Variants of an antibody Fv against a polyhydroxyalkanoic acid system family protein

The target was a polyhydroxyalkanoic acid system family protein from a Planctomycetales bacterium, or possibly one domain of it.

Target sequence: MQPISIDIHHSLGKEEARRRIDAGFDKIRQQLVGGLGIMFKLDHKWNADRLELQGSGLGQRLQGYIDVFADRVTIQLELPALLAAAADAIADKVKRQSQVLLEDRNK

Starting Fv: VH: EVQLVESGGGLMRPGGSLKLSCAASGFKFKTFIMSWVRQTPEKRLEWVAYIFLTNSYTYYADTEKGRFTISRDNAKNTLYLQLSSLKIEDTAMYYCVRYDFLDKGFDYWGQGTSVTVSS VL: DIKMTQSPSSMYASLGERVTFTCKASQDVKNFLSWFQQRPGKSPKTLIYRANNLFDGVPSRFSGSGSGQDYSLTISSLEYEDMGVYFCLQDFKAPVTFGGGTKLELK

In silico complex, binder last:
Amino acid sequence: MQPISIDIHHSLGKEEARRRIDAGFDKIRQQLVGGLGIMFKLDHKWNADRLELQGSGLGQRLQGYIDVFADRVTIQLELPALLAAAADAIADKVKRQSQVLLEDRNK
Amino acid sequence: EVQLVESGGGLMRPGGSLKLSCAASGFKFKTFIMSWVRQTPEKRLEWVAYIFLTNSYTYYADTEKGRFTISRDNAKNTLYLQLSSLKIEDTAMYYCVRYDFLDKGFDYWGQGTSVTVSS
Amino acid sequence: DIKMTQSPSSMYASLGERVTFTCKASQDVKNFLSWFQQRPGKSPKTLIYRANNLFDGVPSRFSGSGSGQDYSLTISSLEYEDMGVYFCLQDFKAPVTFGGGTKLELK
Repeated sequence: MQPISIDIHHSLGKEEARRRIDAGFDKIRQQLVGGLGIMFKLDHKWNADRLELQGSGLGQRLQGYIDVFADRVTIQLELPALLAAAADAIADKVKRQSQVLLEDRNK
Repeated sequence: EVQLVESGGGLMRPGGSLKLSCAASGFKFKTFIMSWVRQTPEKRLEWVAYIFLTNSYTYYADTEKGRFTISRDNAKNTLYLQLSSLKIEDTAMYYCVRYDFLDKGFDYWGQGTSVTVSS
Repeated sequence: DIKMTQSPSSMYASLGERVTFTCKASQDVKNFLSWFQQRPGKSPKTLIYRANNLFDGVPSRFSGSGSGQDYSLTISSLEYEDMGVYFCLQDFKAPVTFGGGTKLELK
């Protein structure tokens, strides 16, 4: 398992940040789709202000969570061995996509 | 530096068997999908097989199904291809190739090992 | 199976010329398209991945473009060491399939 930790600052407040993460989750999920049609089945569930994730595929498991705070969002992922070689690329893709979702265009 | 070094090629008669090896170094072999690709005398590239992280997940080109077996030994950082029931059309240069399915695709190729099947 | 078509099968060009190779897929490959160079007597080497990303160590005179079914590789100013055969490959869906290659020769 390869751990990834991402921390993103924002000024949206907790409710708006949560709404944007929820509405844009499919775009974050798409960062884990690769060639040959390889993809993990990825489920998610909110538990208060934490979005819990879990996925599976090809004998591998992925799990993690996104915590939403008033001034930041934190993302924790545990990558399976199949994804370990791309961990930095995954972290960058997930971070950038999440930053786009949390952008405050008028401030 | 990523290195892939194939060996085990040779001259065979039709119906023969041969086992190819690929010694890998410079990366965490056990975390990569690996593949065999061959190049015919006409210089056409043909995918042969790929193997996920363990020997439990193997996939073969339709024309090679049942005759070839891809395998790996993660302790030895070695990829294998067992060729059986060889045909003249199996004559090719056989390449070991690393596959980064999420990002870079088929990124590093070995130098190849030659298989010639003739009567 | 997704058929990959490269044309022409060979071309001649002079040093310093801009050279463009084309590759057409029988269906949309979603930019899961790579370009490889094979110099005389050598194994293939990766030039471009995911349609337009330059592989590490590849000179900046190489670039990739296109989307959907139509992709191109460009050498902005041909150099002597660029002689060889250029292949495209799709890895959007198994089985992985290759173009027939385009041989580049100097005038």

The site was mostly nonpolar. It comprised a glycine-rich loop from Val33 to Ile38, the separate loop residue Leu58, and a partly helical stretch from Leu82 to Ile90, with Gln31 and Lys93 as polar members. Numbering is sequential along each chain and follows no antibody scheme. All structures and binding outcomes here were computed, not measured. Each variant was built on the current lead, initially the starting Fv, and compared with it.

Variant 1. Leucine went in place of VH Tyr57, and tyrosine in place of both VL Asp91 and VL Phe92. Predicted binding was much weaker. VH Tyr57 had rested on target Leu58 and hydrogen-bonded to the Gly59 backbone, a bond that leucine's side chain cannot make. The two VL residues, in CDR-L3, had formed backbone hydrogen bonds with target Leu36, and Phe92 also with Gly37. No reliable pose emerged, and the three swaps could not be separated.

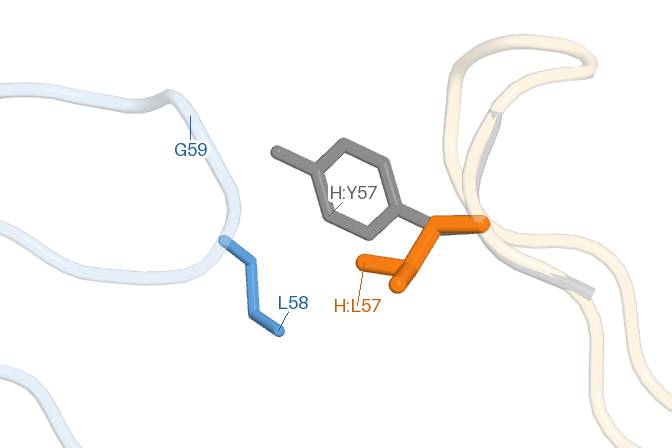
Leucine in place of VH Tyr57, overlaid on the earlier pose near target Leu58 and Gly59, with the old side chain gray, the new one orange and target residues blue. Each close-up shows one of several predicted models, with close polar atoms joined by dashes; the text follows the consensus of the predictions, so the two can differ.

Variant 2. Tyrosine in place of both VL Asp91 and VL Phe92, with VH untouched, was again predicted to impair binding severely. The VL pair was therefore enough to cause a large loss. Tyrosine can make the same backbone bonds to the target loop, so the old contacts did not explain the result, and the model was too uncertain to show new ones.

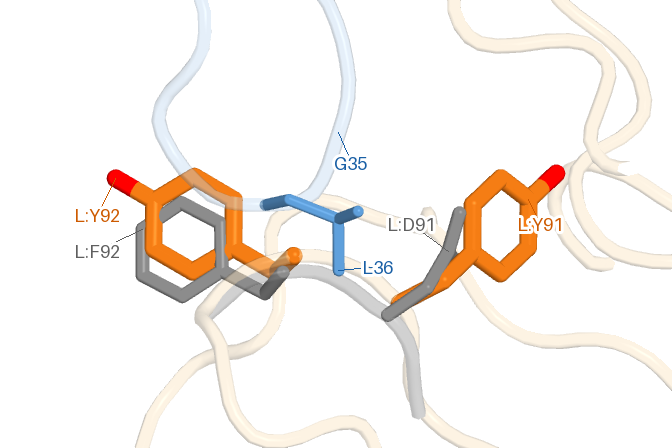
Tyrosines in place of VL Asp91 and Phe92, overlaid on the earlier pose beside target Gly35 and Leu36.

Variant 3. With leucine in place of VH Phe52 and histidine in place of VL Arg50, the design was far inferior by the score. VH Phe52, in CDR-H2, had lain against target Ile38 and Leu58, and a smaller leucine may have covered them poorly. Histidine should have eased the repulsion between VL Arg50 and target Lys93, but no benefit was evident, and the Fv could not be placed with confidence.

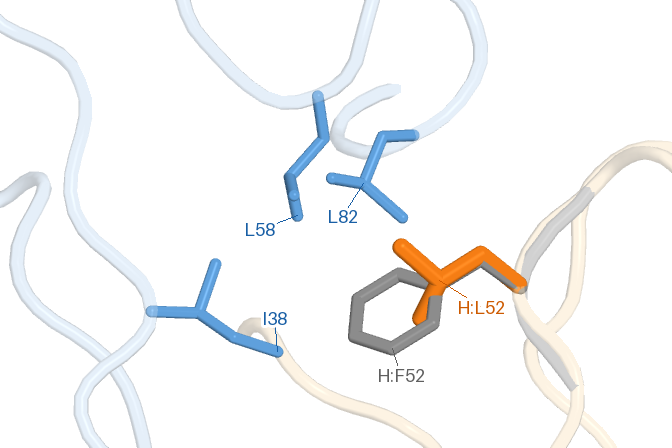
Leucine in place of VH Phe52, overlaid on the earlier pose with target Ile38, Leu58 and Leu82.

Variant 4. Valine in place of VH Tyr99 and threonine in place of VL Val96 gave weaker predicted binding. VH Tyr99, in CDR-H3, had packed against target Leu36, which VL Val96 only grazed. The pose became uncertain. Shortening one neighbor and making the other more polar plausibly left that leucine less well enclosed.

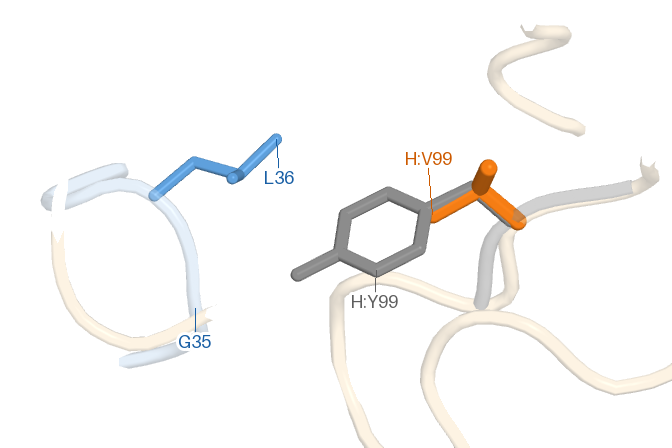
Valine in place of VH Tyr99, overlaid on the earlier pose near target Gly35 and Leu36.

Variant 5. Arginine took the place of VH Phe52 and serine that of VH Phe101, and predicted binding fell sharply. VH Phe101 had reached target Gly34, Ile38, Leu82 and Leu83, with a backbone hydrogen bond to Gly35. A charged and a small polar side chain were probably poor substitutes for two rings on so nonpolar a surface. No dependable complex was modelled.

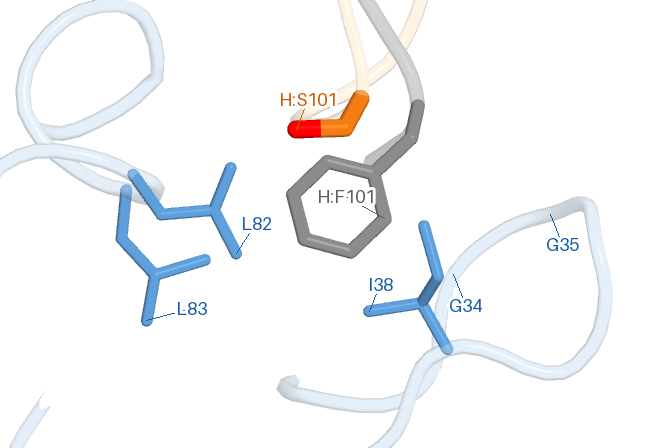
Serine in place of VH Phe101, overlaid on the earlier pose among target Gly34, Gly35, Ile38, Leu82 and Leu83.

Variant 6. Leucine in place of VH Tyr57, together with arginine in place of VH Gly105, was predicted to improve binding, and this became the current lead. VH Leu57 kept the nonpolar contact with target Leu58 but lost the bond to Gly59. VH position 105 had no persistent target contact before or after. The pose shifted: VH Ile33 moved from target Leu82 to Leu36, VH Leu53 left Ala81 and Leu82, and VH Lys30 and Thr31 met Ala85 and Ala86, respectively. The new seating may explain the gain, though neither swap could be credited alone.

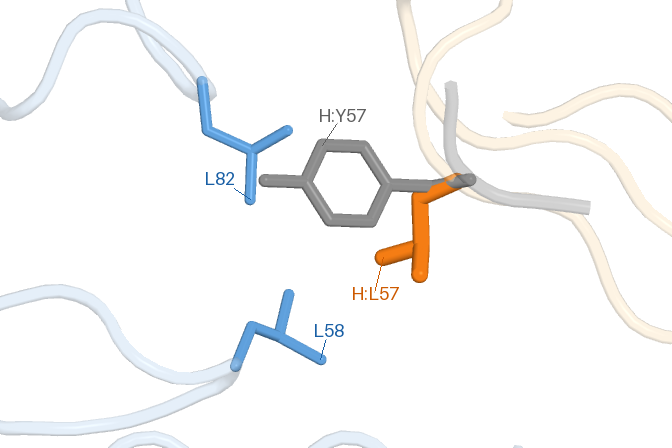
Leucine in place of VH Tyr57 near target Leu58 and Leu82, with the old binder overlaid on the new pose.

Variant 7. Lysine in place of VH Thr31 and tyrosine in place of VH Ser56 made the design markedly inferior by the score. VH Thr31, in CDR-H1, had sat against target Ala86, while VH Ser56 only brushed Leu82. Both replacements were much larger, so crowding was a possible cause, but there was no trustworthy pose in which to check it.

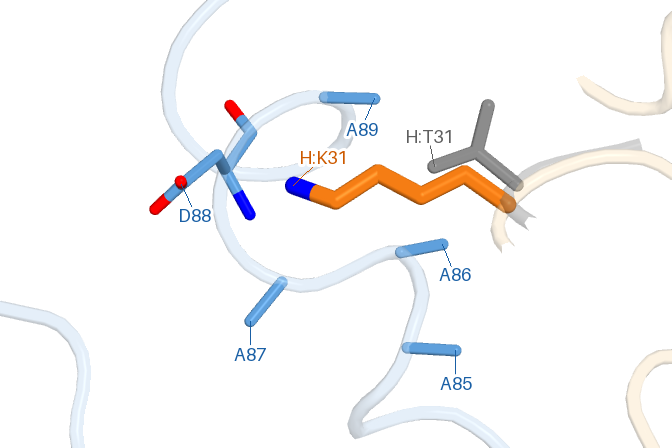
Lysine in place of VH Thr31, overlaid on the earlier pose beside target Ala85 to Ala89.

Variant 8. Predicted binding was far weaker with leucine in place of both VH Phe52 and VL Phe32. In the current lead, VH Phe52 bridged target Ile38, Leu58, Leu82 and Leu83, and VL Phe32, in CDR-L1, covered Gly34 and Gly35. Glycines leave the backbone exposed, which suits a flat ring better than a branched chain. The uncertain model suggested that nonpolar character alone was insufficient at one or both positions.

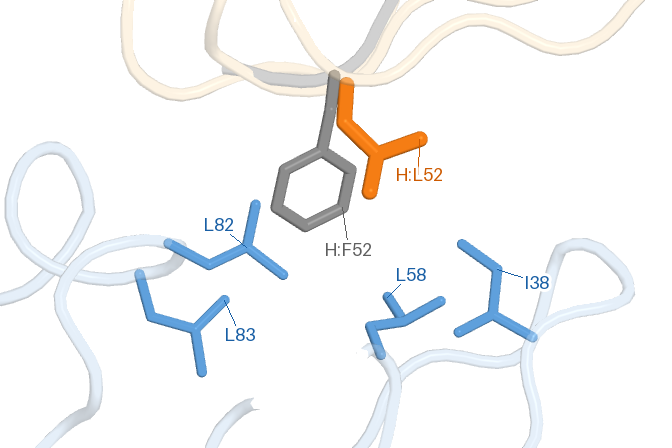
Leucine in place of VH Phe52, with target Ile38, Leu58, Leu82 and Leu83.

Variant 9. Aspartate in place of VH Thr31 and tyrosine in place of VL Phe32 were predicted to impair binding greatly, and left the pose unresolved. Aspartate put a charge where threonine had touched the methyl group of target Ala86. Tyrosine kept the ring that had covered target Gly34 and Gly35 but added a hydroxyl. Either polar group might have been costly to bury without a partner.

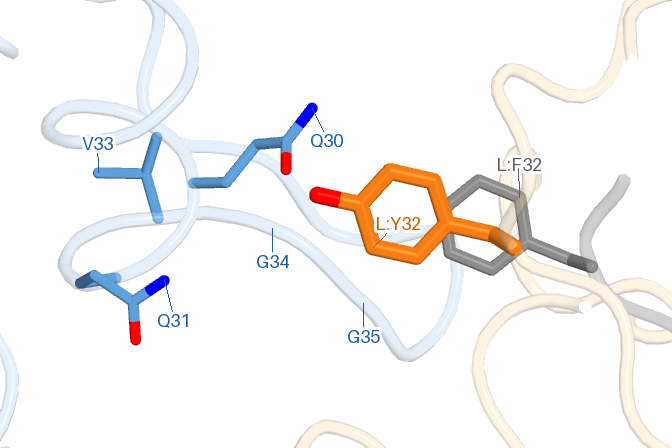
Tyrosine in place of VL Phe32, near target Gln30, Gln31, Val33, Gly34 and Gly35.

Variant 10. Glutamine went in place of VH Tyr50 and glycine in place of VH Asp103. The result was much inferior by the score. VH Tyr50 had hydrogen-bonded to the backbone of target Leu36 while packing against Leu36 and Ile38, and VH Asp103 had formed a salt bridge with Lys93. Losing the ring, the charge pair or both could account for the lack of a convincing pose.

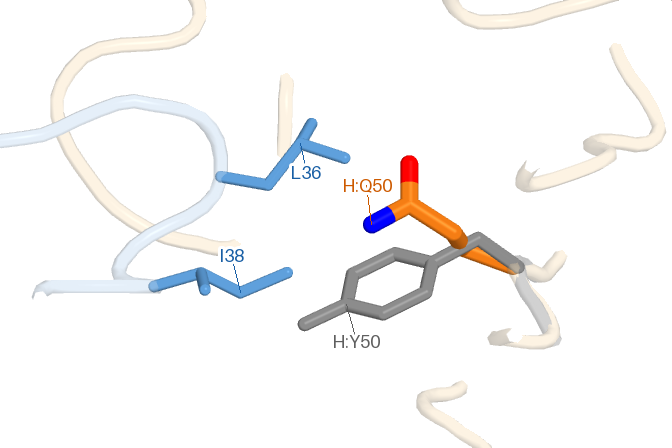
Glutamine in place of VH Tyr50, overlaid on the earlier pose with target Leu36 and Ile38.

Variant 11. This variant had lysine in place of VH Tyr99, valine in place of VH Phe106 and glycine in place of VL Arg50, and its predicted binding was far weaker. Both VH rings had flanked target Leu36, whereas VL Arg50 by then had no lasting target contact. The model gave no firm placement. Removing two walls around the leucine and introducing a charge seemed the likeliest explanation.

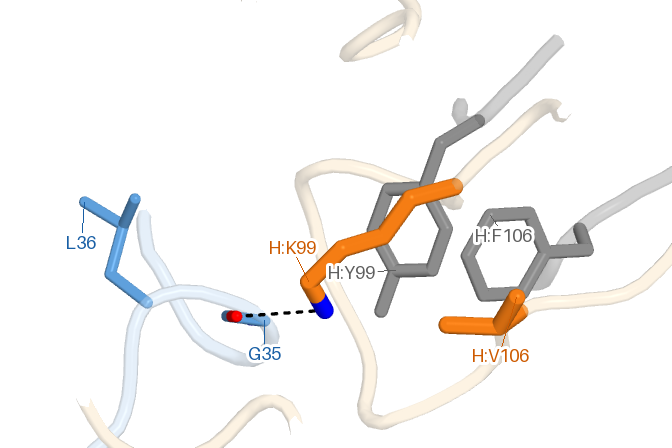
Lysine in place of VH Tyr99 and valine in place of VH Phe106, near target Gly35 and Leu36.

Variant 12. Tyrosine in place of VH Phe52 and methionine in place of VL Phe32 weakened predicted binding substantially. The first brought a hydroxyl to a position surrounded by target Ile38, Leu58, Leu82 and Leu83, whose side chains cannot hydrogen-bond. The second exchanged the ring over target Gly34 and Gly35 for a flexible chain. Either could have unsettled the complex, which was not confidently modelled.

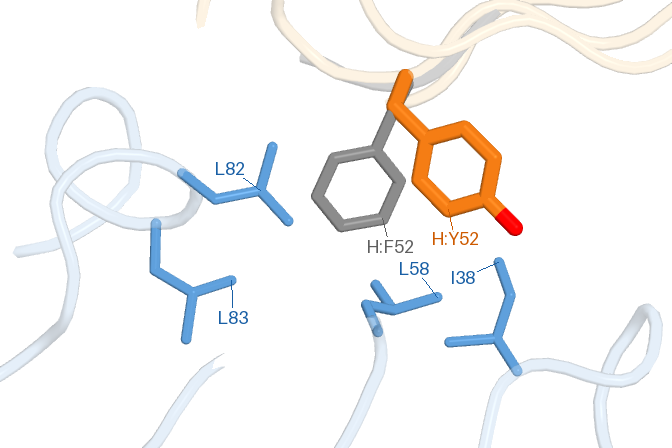
Tyrosine in place of VH Phe52, overlaid on the earlier pose among target Ile38, Leu58, Leu82 and Leu83.

Variant 13. With serine in place of VH Thr58 and tyrosine in place of VL Asp91, the design was superior by the score and became the current lead. VH position 58 stayed without a regular target contact. VL Tyr91 retained the backbone bond to target Leu36, and VH Tyr99 gained a hydrogen bond to the Gly34 backbone. Removing a charge near the nonpolar loop may have helped, though the swaps were not isolated. The result cast suspicion on tyrosine at VL 92 in variants 1 and 2, although those had a different parent.

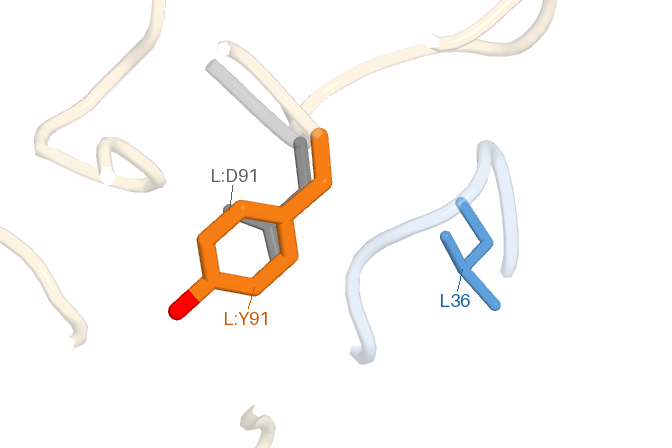
Tyrosine in place of VL Asp91, beside target Leu36.

Variant 14. Histidine in place of VH Tyr50, glycine in place of VH Leu57 and phenylalanine in place of VH Tyr99 were predicted to impair binding badly. The two tyrosines had packed against target Leu36 and hydrogen-bonded to the backbone at Leu36 and Gly34, respectively. Histidine is shorter, phenylalanine lacks the hydroxyl, and glycine cannot cover target Leu58 and Leu82 as VH Leu57 had. Any of these losses might have contributed, and no credible pose remained.

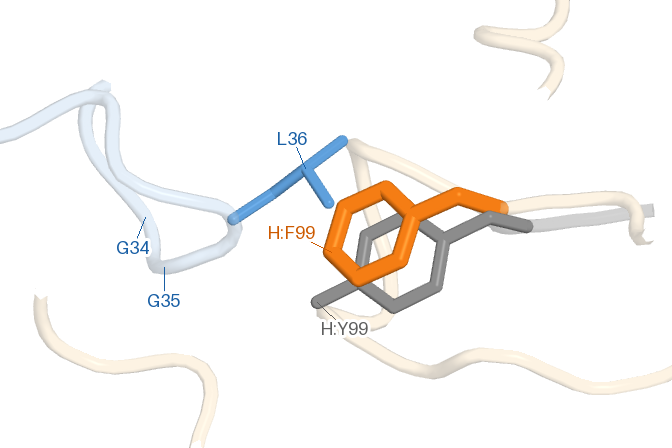
Phenylalanine in place of VH Tyr99, with target Gly34, Gly35 and Leu36.

Variant 15. Predicted binding was much weaker with tryptophan in place of VH Tyr99 and leucine in place of VL Tyr91. Tryptophan is bulkier and could not be expected to reproduce tyrosine's bond to target Gly34. VL Tyr91 had bonded to target Leu36 through its backbone, which leucine could also do, so that contact offered no explanation. The new arrangement was uncertain.

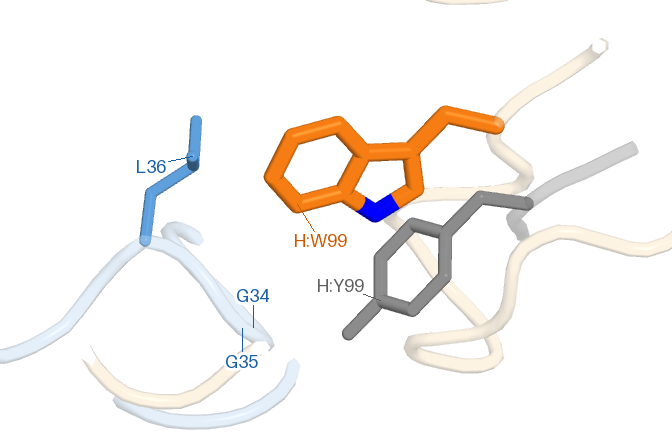
Tryptophan in place of VH Tyr99, with target Gly34, Gly35 and Leu36.

Variant 16. Phenylalanine went in place of VH Leu57 and arginine in place of VH Lys104, leaving the design far inferior by the score. VH Leu57 had fitted against target Leu58 and Leu82. VH Lys104 had lain along target Val33 and Gly34, hydrogen-bonding to the Val33 backbone. Both swaps kept the general chemistry but added bulk, so poor fit was plausible, though no reliable pose confirmed it.

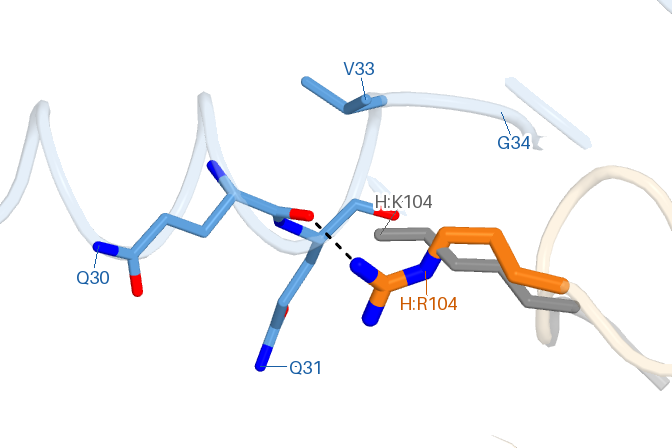
Arginine in place of VH Lys104, near target Gln30, Gln31, Val33 and Gly34.

Variant 17. Proline in place of VH Thr31, leucine in place of VH Lys104 and valine in place of VL Ala94 gave stronger predicted binding, and all three were carried into the current lead. VH Pro31 kept the contact with target Ala86. VH Leu104 stayed on Gly34 but gave up the packing and hydrogen bond at Val33, and VH Lys30 lost touch with Ala85. VL Val94 packed against target Leu36, which alanine had only skimmed. Better enclosure of Leu36 and a less polar surface may have outweighed the losses, but the gain belonged to the combination.

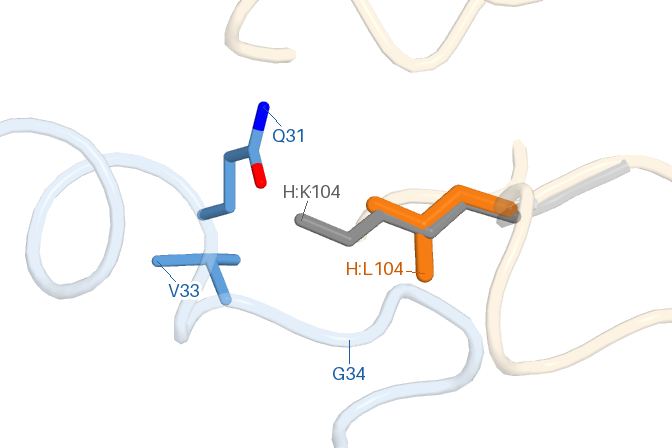
Leucine in place of VH Lys104, near target Gln31, Val33 and Gly34.

Variant 18. Aspartate in place of VH Leu53, valine in place of VH Phe101 and methionine in place of VL Val96 were predicted to impair binding strongly. VH Leu53 and Phe101 had both covered target Leu83 and Ala86, with Leu53 also reaching Ala85. A charge and a shorter side chain probably suited this nonpolar patch poorly. VL Val96 had scarcely met target Leu36, and without a dependable pose the role of methionine was unclear.

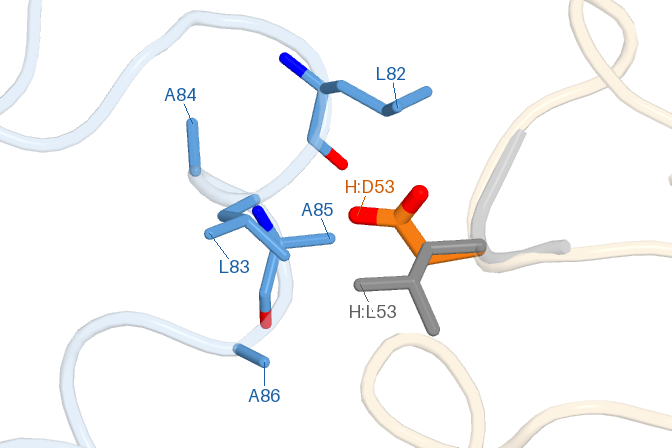
Aspartate in place of VH Leu53, overlaid on the earlier pose along target Leu82 to Ala86.

The best design overall was variant 17, with far stronger predicted binding than the starting Fv and an interface modelled with moderate confidence. It had gained VH Pro31, Leu57, Ser58, Leu104 and Arg105, and VL Tyr91 and Val94.

Final Fv: VH: EVQLVESGGGLMRPGGSLKLSCAASGFKFKPFIMSWVRQTPEKRLEWVAYIFLTNSLSYYADTEKGRFTISRDNAKNTLYLQLSSLKIEDTAMYYCVRYDFLDLRFDYWGQGTSVTVSS VL: DIKMTQSPSSMYASLGERVTFTCKASQDVKNFLSWFQQRPGKSPKTLIYRANNLFDGVPSRFSGSGSGQDYSLTISSLEYEDMGVYFCLQYFKVPVTFGGGTKLELK

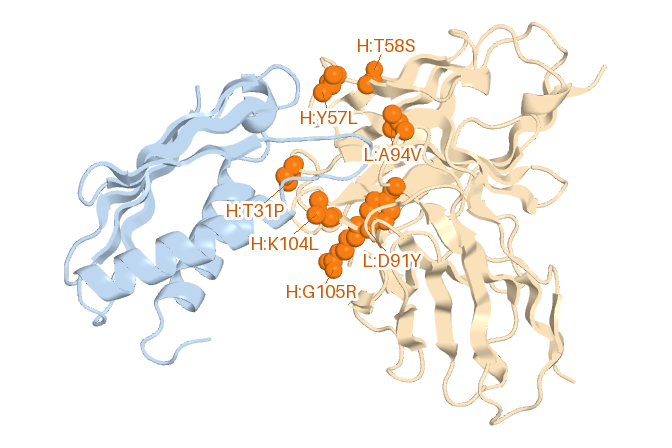
The whole final complex, with the target pale blue, the binder pale orange and side chains that differ from the start as orange spheres.

Because swaps always came in groups, preferences at single positions remained inferences. The predictions favored a nonpolar, largely aromatic enclosure for target Leu36, built from VH Ile33, Tyr50, Tyr99 and Phe106 and VL Val94. The surrounding loop's backbone took hydrogen bonds from the tyrosines at VH 50 and 99 and from the main chain of VL Tyr91 and Phe92, while the ring of VL Phe32 covered Val33 and Gly35 and VH Leu104 touched Gly34.

On the neighboring patch of target Ile38, Leu58, Leu82, Leu83, Ala85 and Ala86, the predictions favored phenylalanine at VH 52 and 101, leucine at VH 53 and 57, and a compact, uncharged residue at VH 31. VH Leu102 reached target Ala89, Ile90 and Lys93, and VH Asp103 supplied a negative partner for Lys93. They argued against putting charges on the nonpolar surfaces, shrinking the central rings, or assuming that exchanges between phenylalanine and tyrosine would be harmless.